# Designing a nanobody against a pectinesterase inhibitor domain

How can a binder grip a surface crowded with negative charge? The site considered here, on a pectinesterase inhibitor domain-containing protein from Rosales, is a helical face rich in aspartate and glutamate, interrupted by a few basic and nonpolar side chains. Charged groups are well solvated by water, so covering them has a cost that new interactions must repay.

The target sequence is: MASFKFPKHTLLNFLLLLFALSQSFYQLSRLVAADNKLIEIVCHETDMPEVCVQCLTSDPGAETADRLGLTNIVVNCLDNHASSLESNMSNMSSVYKDRSTKKVLLGCSKRYLASKKDLLAAIVSLKSGQFDDAETLVTTTLDRHMSCLKRIKMHKEVKISSKLAYKMKIFEDLCQIADRIIERL

The starting nanobody, 123 residues long, is: QVQLQESGGGLVQAGGSLRLSCAASGRTSSLNVMGWFRQAPGKEREFVTAINLRDGTTNYADSVKGRFTISRDNAKNTAYLQMNSLKPEDTAVYYCAGSKLKDLEEESYYRYWGQGTQVTVSS

Structure prediction before any mutation:
């Protein structure tokens, strides 16, 4: 059987490579830990840390994002929820015969659609460093949501499923989360 | 962040008047509403009045209509509460509150709160 030799320089180079790889893994581990700490810090600055964490951790980019990047992720969560609420309100309007009830629900659908446009503009404002403009777009979104809630409450015949009520509560929470985070930028 | 500081509380005789002030500082450009809430001993905090800082629209609780007047000075970032014809039942800690929303009544939408100022109305 031929003897297997490890040249001394090959063994040294292998050990140096292992050391360099371990240093790279150590540095990567510290970067990940720091980014997870930022998610915790940012979300605990809000009144709804669980909703905040659920939104942020749904995007793998959150682990490496700075505060502005985390803010963009929350606004994207809002846009996705606004799409869902817009569709739910439009679909509900077709279930009712009463024109006044249909008008309220279609009005809600139009409010969430307008909010989607404002949320996209908020992302643009965040990227350009126009934080006050972005905050205004988010609070306008929350105002539209509150107006929809009030109009539905005045129409007692409207039945909101527990699933839809939960989605509306999450959207409301995410608006307040986004506003709180933008306020600190 | 916005900070609110009340002033003008104190002891007053029934039928008398007080004027409360609430000065806002910090990122005040995002405030849309300033208002006043009060909490009497053993009671829940209740809405008193609010003003929309942009258009001057006001709302008053029924218990204070005609006696209390809210106003604003936007140059000073200050809201004022003129309280006239005070009654012993007006005795409470008065809190200034601020909101970024347009709604004037929902307490849960007021993000910013002062520490409160005591108003005591003696009979």
């Amino acid at each position: 059987m031929a003897s297997f030799k490890f040249p001394k320089h090959t063994l040294l180079n292998f050990l140096l490579l292992l050391f360099a790889l371990s240093q790279s893994f150590y540095q990567l581990s510290r970067l990940v830990a720091a980014d997870n700490k930022l998610i915790e810090i940012v979300c605990h600055e809000t009144d709804m840390p669980e909703v905040c964490v659920q939104c942020l951790t749904s995007d793998p980019g959150a682990e490496t994002a700075d505060r502005l990047g985390l803010t963009n992720i929350v606004v994207n969560c809002l846009d996705n929820h606004a799409s869902s609420l817009e569709s739910n309100m439009s679909n509900m309007s077709s279930v009712y015969k009463d024109r006044s009830t249909k008008k309220v629900l279609l009005g809600c659908s139009k409010r969430y659609l307008a909010s989607k446009k404002d949320l996209l503009a908020a992302i643009v404002s965040l990227k350009s460093g126009q934080f006050d403009d972005a905050e205004t777009l988010v609070t306008t979104t929350l105002d539209r949501h509150m107006s929809c809630l009030k109009r539905i409450k005045m129409h007692k015949e409207v039945k909101i499923s527990s699933k839809l009520a939960y989605k509306m509560k999450i959207f409301e929470d995410l608006c307040q989360i986004a506003d709180r985070i933008i306020e600190r930028l | 962040q916005v900070q609110l500081q009340e002033s003008g509380g104190g002891l007053v005789q029934a039928g008398g008047s007080l004027r409360l002030s609430c000065a806002a500082s910090g990122r005040t450009s995002s405030l849309n509403v300033m208002g006043w809430f009060r909490q009497a001993p053993g009671k829940e905090r209740e809405f008193v009045t609010a003003i929309n800082l942009r258009d001057g629209t006001t709302n008053y609780a029924d218990s204070v209509k005609g006696r209390f007047t809210i106003s604003r000075d936007n140059a000073k970032n200050t809201a004022y509460l003129q309280m006239n014809s005070l009654k012993p039942e007006d005795t409470a800690v008065y809190y200034c509150a601020g909101s970024k929303l347009k709604d004037l009544e929902e307490e849960s939408y007021y993000r910013y709160w002062g520490q409160g100022t005591q108003v005591t109305v003696s009979s």

Every structure here comes from a computer model, and every effect on binding is predicted from those models, not measured. Residues are numbered sequentially along each chain, without an antibody numbering scheme.

At the start, the binder relies mainly on its CDR3 loop. Its Lys100 forms salt bridges with target Glu135, Asp179 and Glu183, while its Leu101 rests against target Thr139, Leu142 and Asp143. Each design is made from the best one so far, called the reference, and compared with it.

1. What happens on changing Lys102 to Glu in the binder's CDR3? The design is a poorer predicted binder. Lys102 lies against target Asp143 and hydrogen-bonds to it through the backbone, whereas the glutamate variant cannot be placed reliably on the target. Repulsion between neighbouring carboxylates is a plausible cause. The starting design remains the reference.

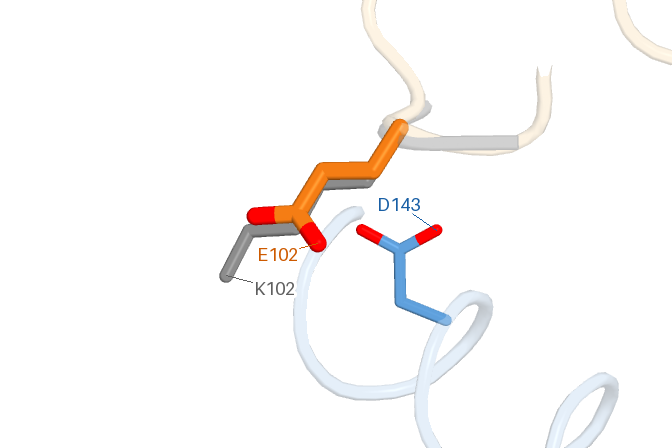
Lys102 to Glu beside target Asp143, with the old side chain in gray, the new one in orange and the target's residues in blue. In every panel, a dashed line is a polar contact in that particular model; only those that persist from model to model count as bonds in the text.

2. How does Arg27 to Trp, in CDR1, fare? This gives a poorer predicted binder and is dropped. The binder's arginine donates a hydrogen bond to the backbone of target Glu183, and with tryptophan the model finds no dependable binding arrangement. A rigid, neutral ring may be a poor substitute for a flexible, positive side chain near this acidic surface.

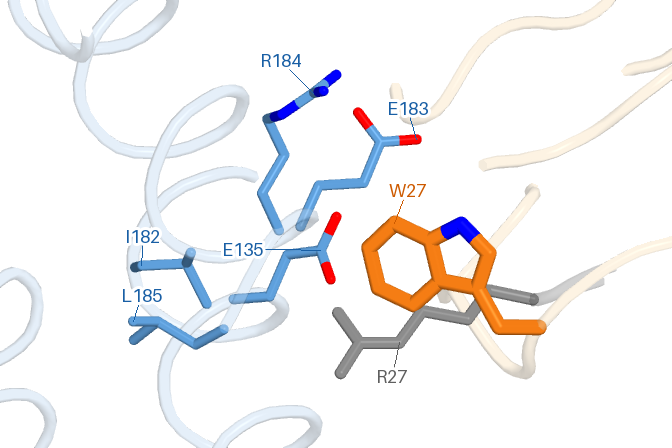
Arg27 to Trp, with the variant laid onto the earlier design's pose, near target Glu135, Ile182, Glu183, Arg184 and Leu185.

3. What does Ser30 to Lys do in CDR1? It makes a better predicted binder, which becomes the reference. The binder's serine has no lasting contact with the target, but lysine reaches Asp132 and Glu135 and forms salt bridges with them. Its extra length and positive charge probably let the loop use an acidic patch that serine leaves unengaged.

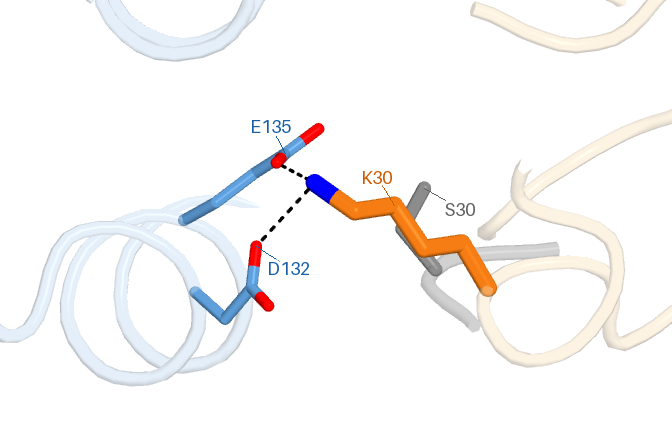
Ser30 to Lys with target Asp132 and Glu135.

4. What is the effect of Glu106 to Leu in CDR3? The design is a comparable predicted binder, so the reference stays. Neither side chain touches the target consistently. Elsewhere, binder Lys30 loses its salt bridges and binder Leu101 no longer rests on target Asp143. These losses make no clear difference, a caution against reading too much into any single modelled contact.

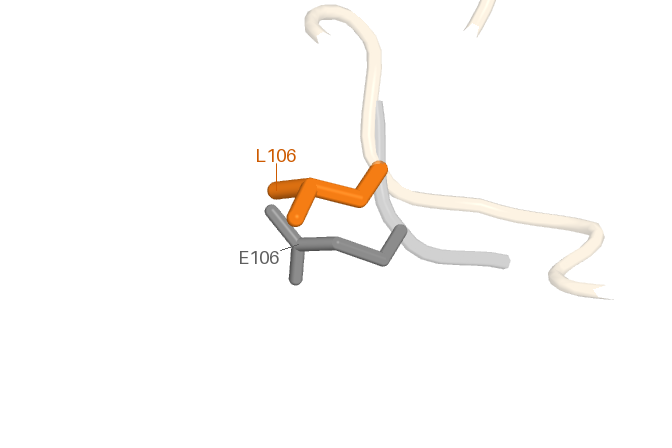
Glu106 to Leu, with no target residue close enough to be drawn.

5. How does Lys102 to Gln, in CDR3, compare? As a predicted binder it is about level with the reference, and it is not adopted. Glutamine keeps both the backbone hydrogen bond and the packing with target Asp143, although binder Lys30 again loses its salt bridges. Taken with the glutamate result, this suggests that position 102 can do without a positive charge but accepts a negative one poorly.

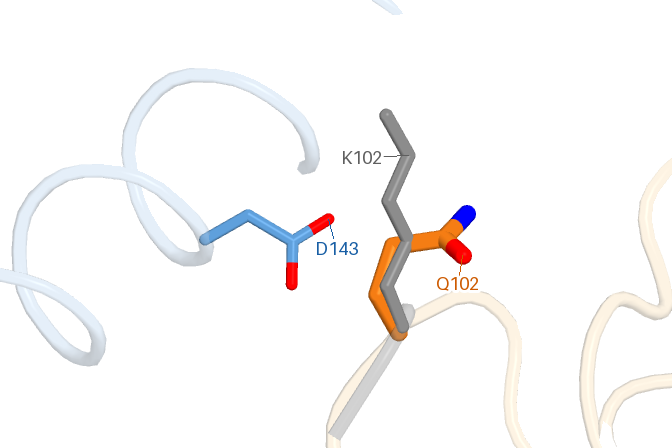
Lys102 to Gln beside target Asp143.

6. What follows from combining Lys30 to Tyr in CDR1 with Leu101 to Glu in CDR3? The result is a far poorer predicted binder, and neither substitution is kept. In the reference, Lys30 pairs with target Asp132 and Glu135, and Leu101 sits against target Thr139, Leu142 and Asp143. The variant has no trustworthy placement. It gives up a favourable charge and puts a carboxylate in a partly nonpolar spot beside an aspartate. Either could hurt, and this design cannot separate them.

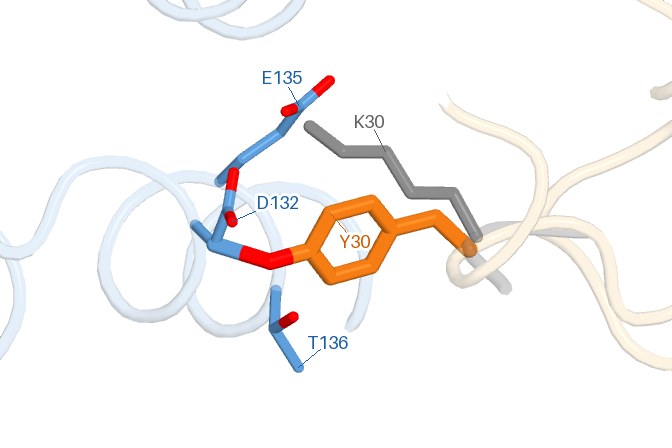
Lys30 to Tyr near target Asp132, Glu135 and Thr136.

7. What comes of Ser29 to Arg in CDR1? A better predicted binder results, and it takes over as the reference. Serine makes no steady contact, while arginine forms a salt bridge with target Asp132. The binder's neighbouring Lys30 gives up its own salt bridges but stays against the target. The gain may come from arginine's broad guanidinium group, which is well shaped for pairing with a carboxylate.

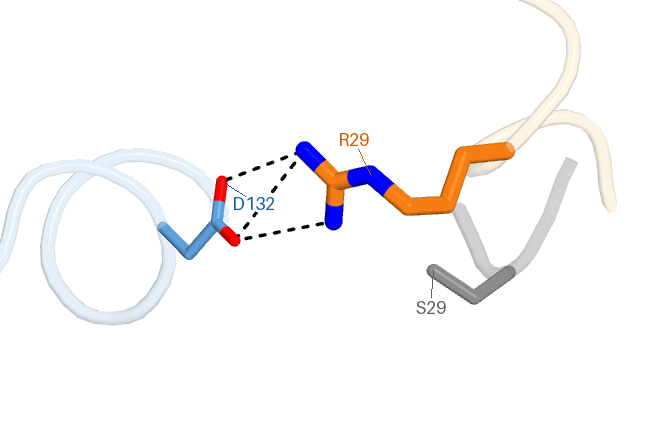
Ser29 to Arg with target Asp132.

8. With Arg29 present, what does Lys30 to Tyr do alone in CDR1? The design is a much poorer predicted binder and is set aside. In this reference, Lys30 lies along target Asp132 and Glu135 and hydrogen-bonds to Thr136 and the Asp132 backbone. With tyrosine, the model cannot settle on a position for the binder. The ring may be too bulky for this spot, and it also lacks lysine's charge.

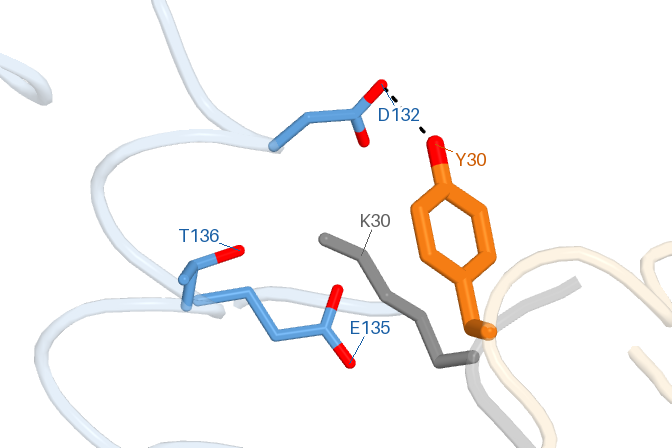
Lys30 to Tyr beside target Asp132, Glu135 and Thr136.

9. What if Lys30 to Ile in CDR1 accompanies Lys102 to Ala and Arg111 to Glu in CDR3? Together they yield a better predicted binder, and all are carried forward. Ile30 loses lysine's hydrogen bonds but still packs against target Asp132 and Glu135. Ala102 makes a backbone hydrogen bond to target Asp143, which Lys102 only grazes in the reference. At position 111, arginine pairs with target Asp179 but lies near the like-charged Arg180. Glutamate reverses this, pairing with Arg180 while lying near Asp179 and Glu183. Binder Arg29 also switches from target Asp132 to Asp133. No single substitution can take the credit, but the design shows that more positive charge is not always preferred.

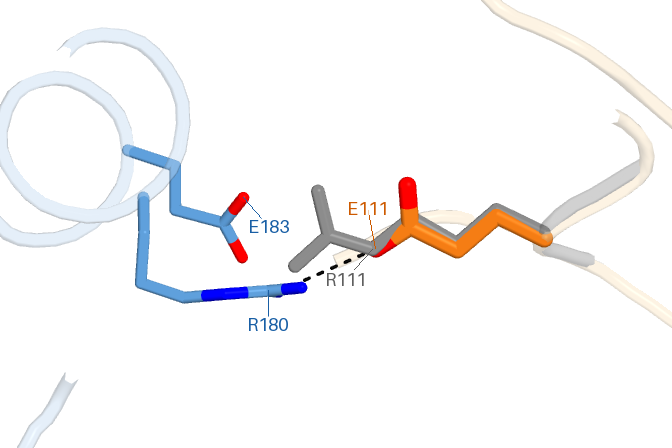
Arg111 to Glu, with the old binder laid onto the new pose, near target Arg180 and Glu183.

10. How does the binder respond to Lys100 to Thr in CDR3? It becomes a far poorer predicted binder, so lysine stays. Lys100 forms salt bridges with target Glu135, Asp179 and Glu183 and packs against Thr139 and Asp179. The threonine variant yields no convincing complex. Short and neutral, threonine presumably can neither reach this cluster of carboxylates nor offset its charge.

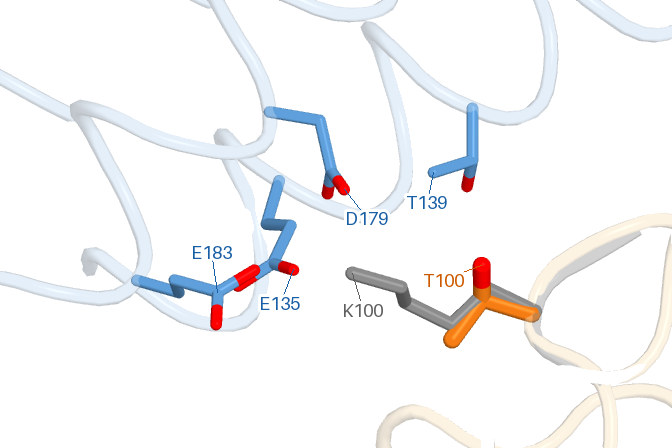
Lys100 to Thr, with the variant laid onto the earlier design's pose, among target Glu135, Thr139, Asp179 and Glu183.

11. What do Glu106 to Leu, Glu107 to Leu and Ser108 to Glu do together in CDR3? They make a better predicted binder, the next reference. None of the old side chains holds a steady contact. Now Leu106 packs against target Met146, Glu108 brushes it, and Leu107 remains unengaged. The binder also gains a salt bridge from Glu105 to target Lys150, another from Arg29 to target Asp132, and a backbone hydrogen bond from Asp103 to target Asp143. Its Ile30 loses contact with target Glu135, and its Glu111 with target Arg180. Leucine suits the nonpolar methionine, but made no clear difference alone in design 4, so the benefit may depend on the surrounding substitutions.

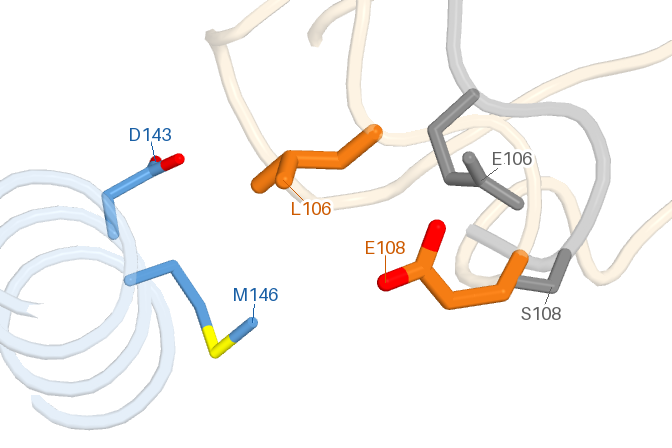
Glu106 to Leu and Ser108 to Glu near target Asp143 and Met146.

12. What about Asn32 to Arg in CDR1 with Asp55 to Ser in CDR2? This pair gives a better predicted binder and is kept. Neither original residue touches the target steadily. Arg32 only skims target Thr140, and Ser55 makes no lasting contact, so the contacts do not explain the gain. Both substitutions make the binder more positive, which might help near an acidic face.

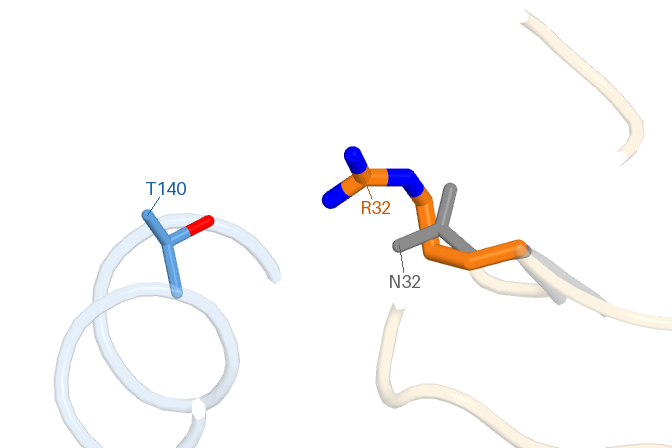
Asn32 to Arg near target Thr140.

13. What results from Ile30 to Lys in CDR1 with Lys100 to Thr in CDR3? The design is a much poorer predicted binder, leaving the reference unchanged. Ile30 rests on target Asp132, and Lys100 pairs with target Glu135, Asp179 and Glu183, but the variant's placement is uncertain. Lys100 to Thr is the likelier cause, given its effect alone in design 10. Net charge is unchanged here, which suggests that the location of the charge matters.

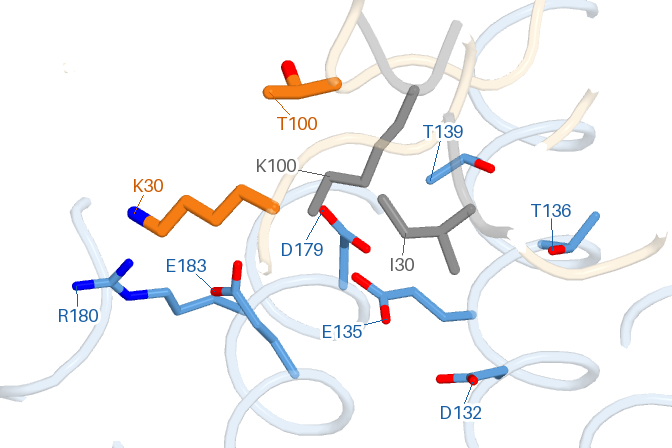
Lys100 to Thr and Ile30 to Lys with target Asp132, Glu135, Thr136, Thr139, Asp179, Arg180 and Glu183.

14. How do Arg29 to Ser in CDR1 and Ala102 to Leu in CDR3 fare together? They produce a far poorer predicted binder and are discarded. In the reference, Arg29 pairs with target Asp132 and Asp133, and the Ala102 backbone bonds to target Asp143. No reliable complex emerges for the variant. Losing arginine probably contributes, since it helped in design 7. Leucine may also be unsuitable, though size alone is a weak explanation because lysine and glutamine fit at 102 in earlier designs.

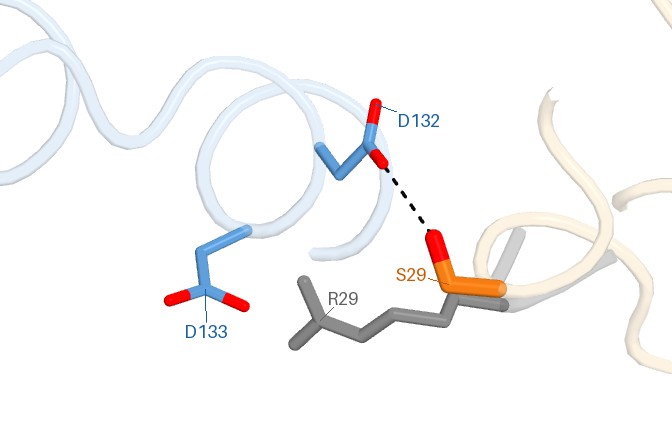
Arg29 to Ser beside target Asp132 and Asp133.

15. What happens with Asp103 to Gln and Tyr109 to Arg, both in CDR3? The design is a poorer predicted binder, and the reference stands. Asp103 has a salt bridge to target Lys150 and a backbone hydrogen bond to Asp143, whereas glutamine holds no steady contact. Tyr109 packs against target Leu142 and Gln176 and hydrogen-bonds to Glu172 and Gln176, whereas arginine merely grazes Met146. Binder Glu105 and Leu106 also lose their partners, Lys150 and Met146. A new salt bridge from binder Arg32 to target Asp143 apparently cannot make up for this, though the blame cannot be divided between the substitutions.

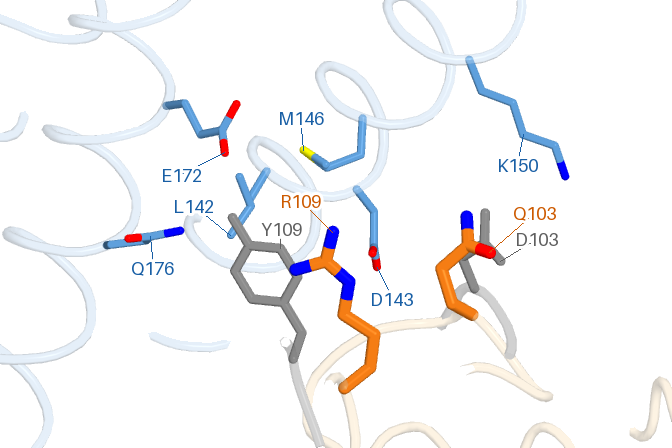
Tyr109 to Arg and Asp103 to Gln with target Leu142, Asp143, Met146, Lys150, Glu172 and Gln176.

The best overall is design 12, a far better predicted binder than the start, with a confidently modelled interface.

Its sequence is: QVQLQESGGGLVQAGGSLRLSCAASGRTRILRVMGWFRQAPGKEREFVTAINLRSGTTNYADSVKGRFTISRDNAKNTAYLQMNSLKPEDTAVYYCAGSKLADLELLEYYEYWGQGTQVTVSS

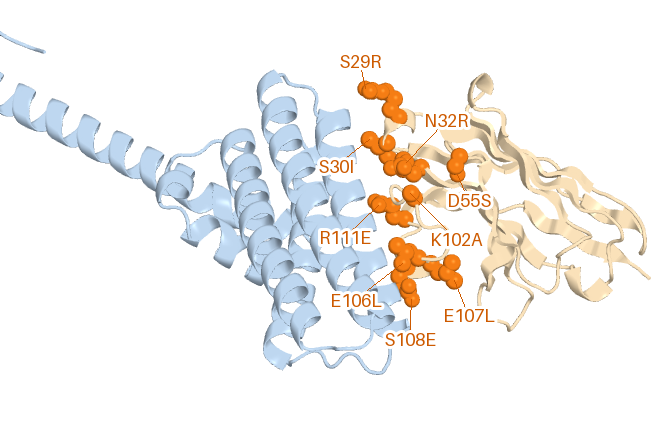
The whole final complex, with the target in pale blue, the binder in pale orange and the side chains that differ from the start as orange spheres.

What does this target want from a binder? The predictions favor long, positive side chains aimed at its acidic clusters. The clearest case is binder Lys100, facing target Glu135, Asp179 and Glu183. In CDR1 of the final model, Arg29 pairs with target Asp132 and Asp133, and Arg27 with Asp132 and Glu135. Beside them, position 30 accepts lysine or isoleucine.

Elsewhere the favored design matches the local chemistry, although these roles rest on grouped substitutions and modelled contacts. Binder Leu101 covers target Thr139 and Leu142, Leu106 covers Met146, and Tyr109 offers both packing and hydrogen bonds around Gln176. Acidic binder residues meet the target's basic ones: Asp103 and Glu105 at Lys150, and Glu111 at Arg180, despite nearby like charges. Position 102 binds target Asp143 through its backbone, and alanine is enough.

The predictions argue against threonine at binder position 100, tryptophan at 27, tyrosine at 30 and glutamate at 102. Less directly, they also discourage glutamate at 101 and giving up Arg29, Asp103 or Tyr109.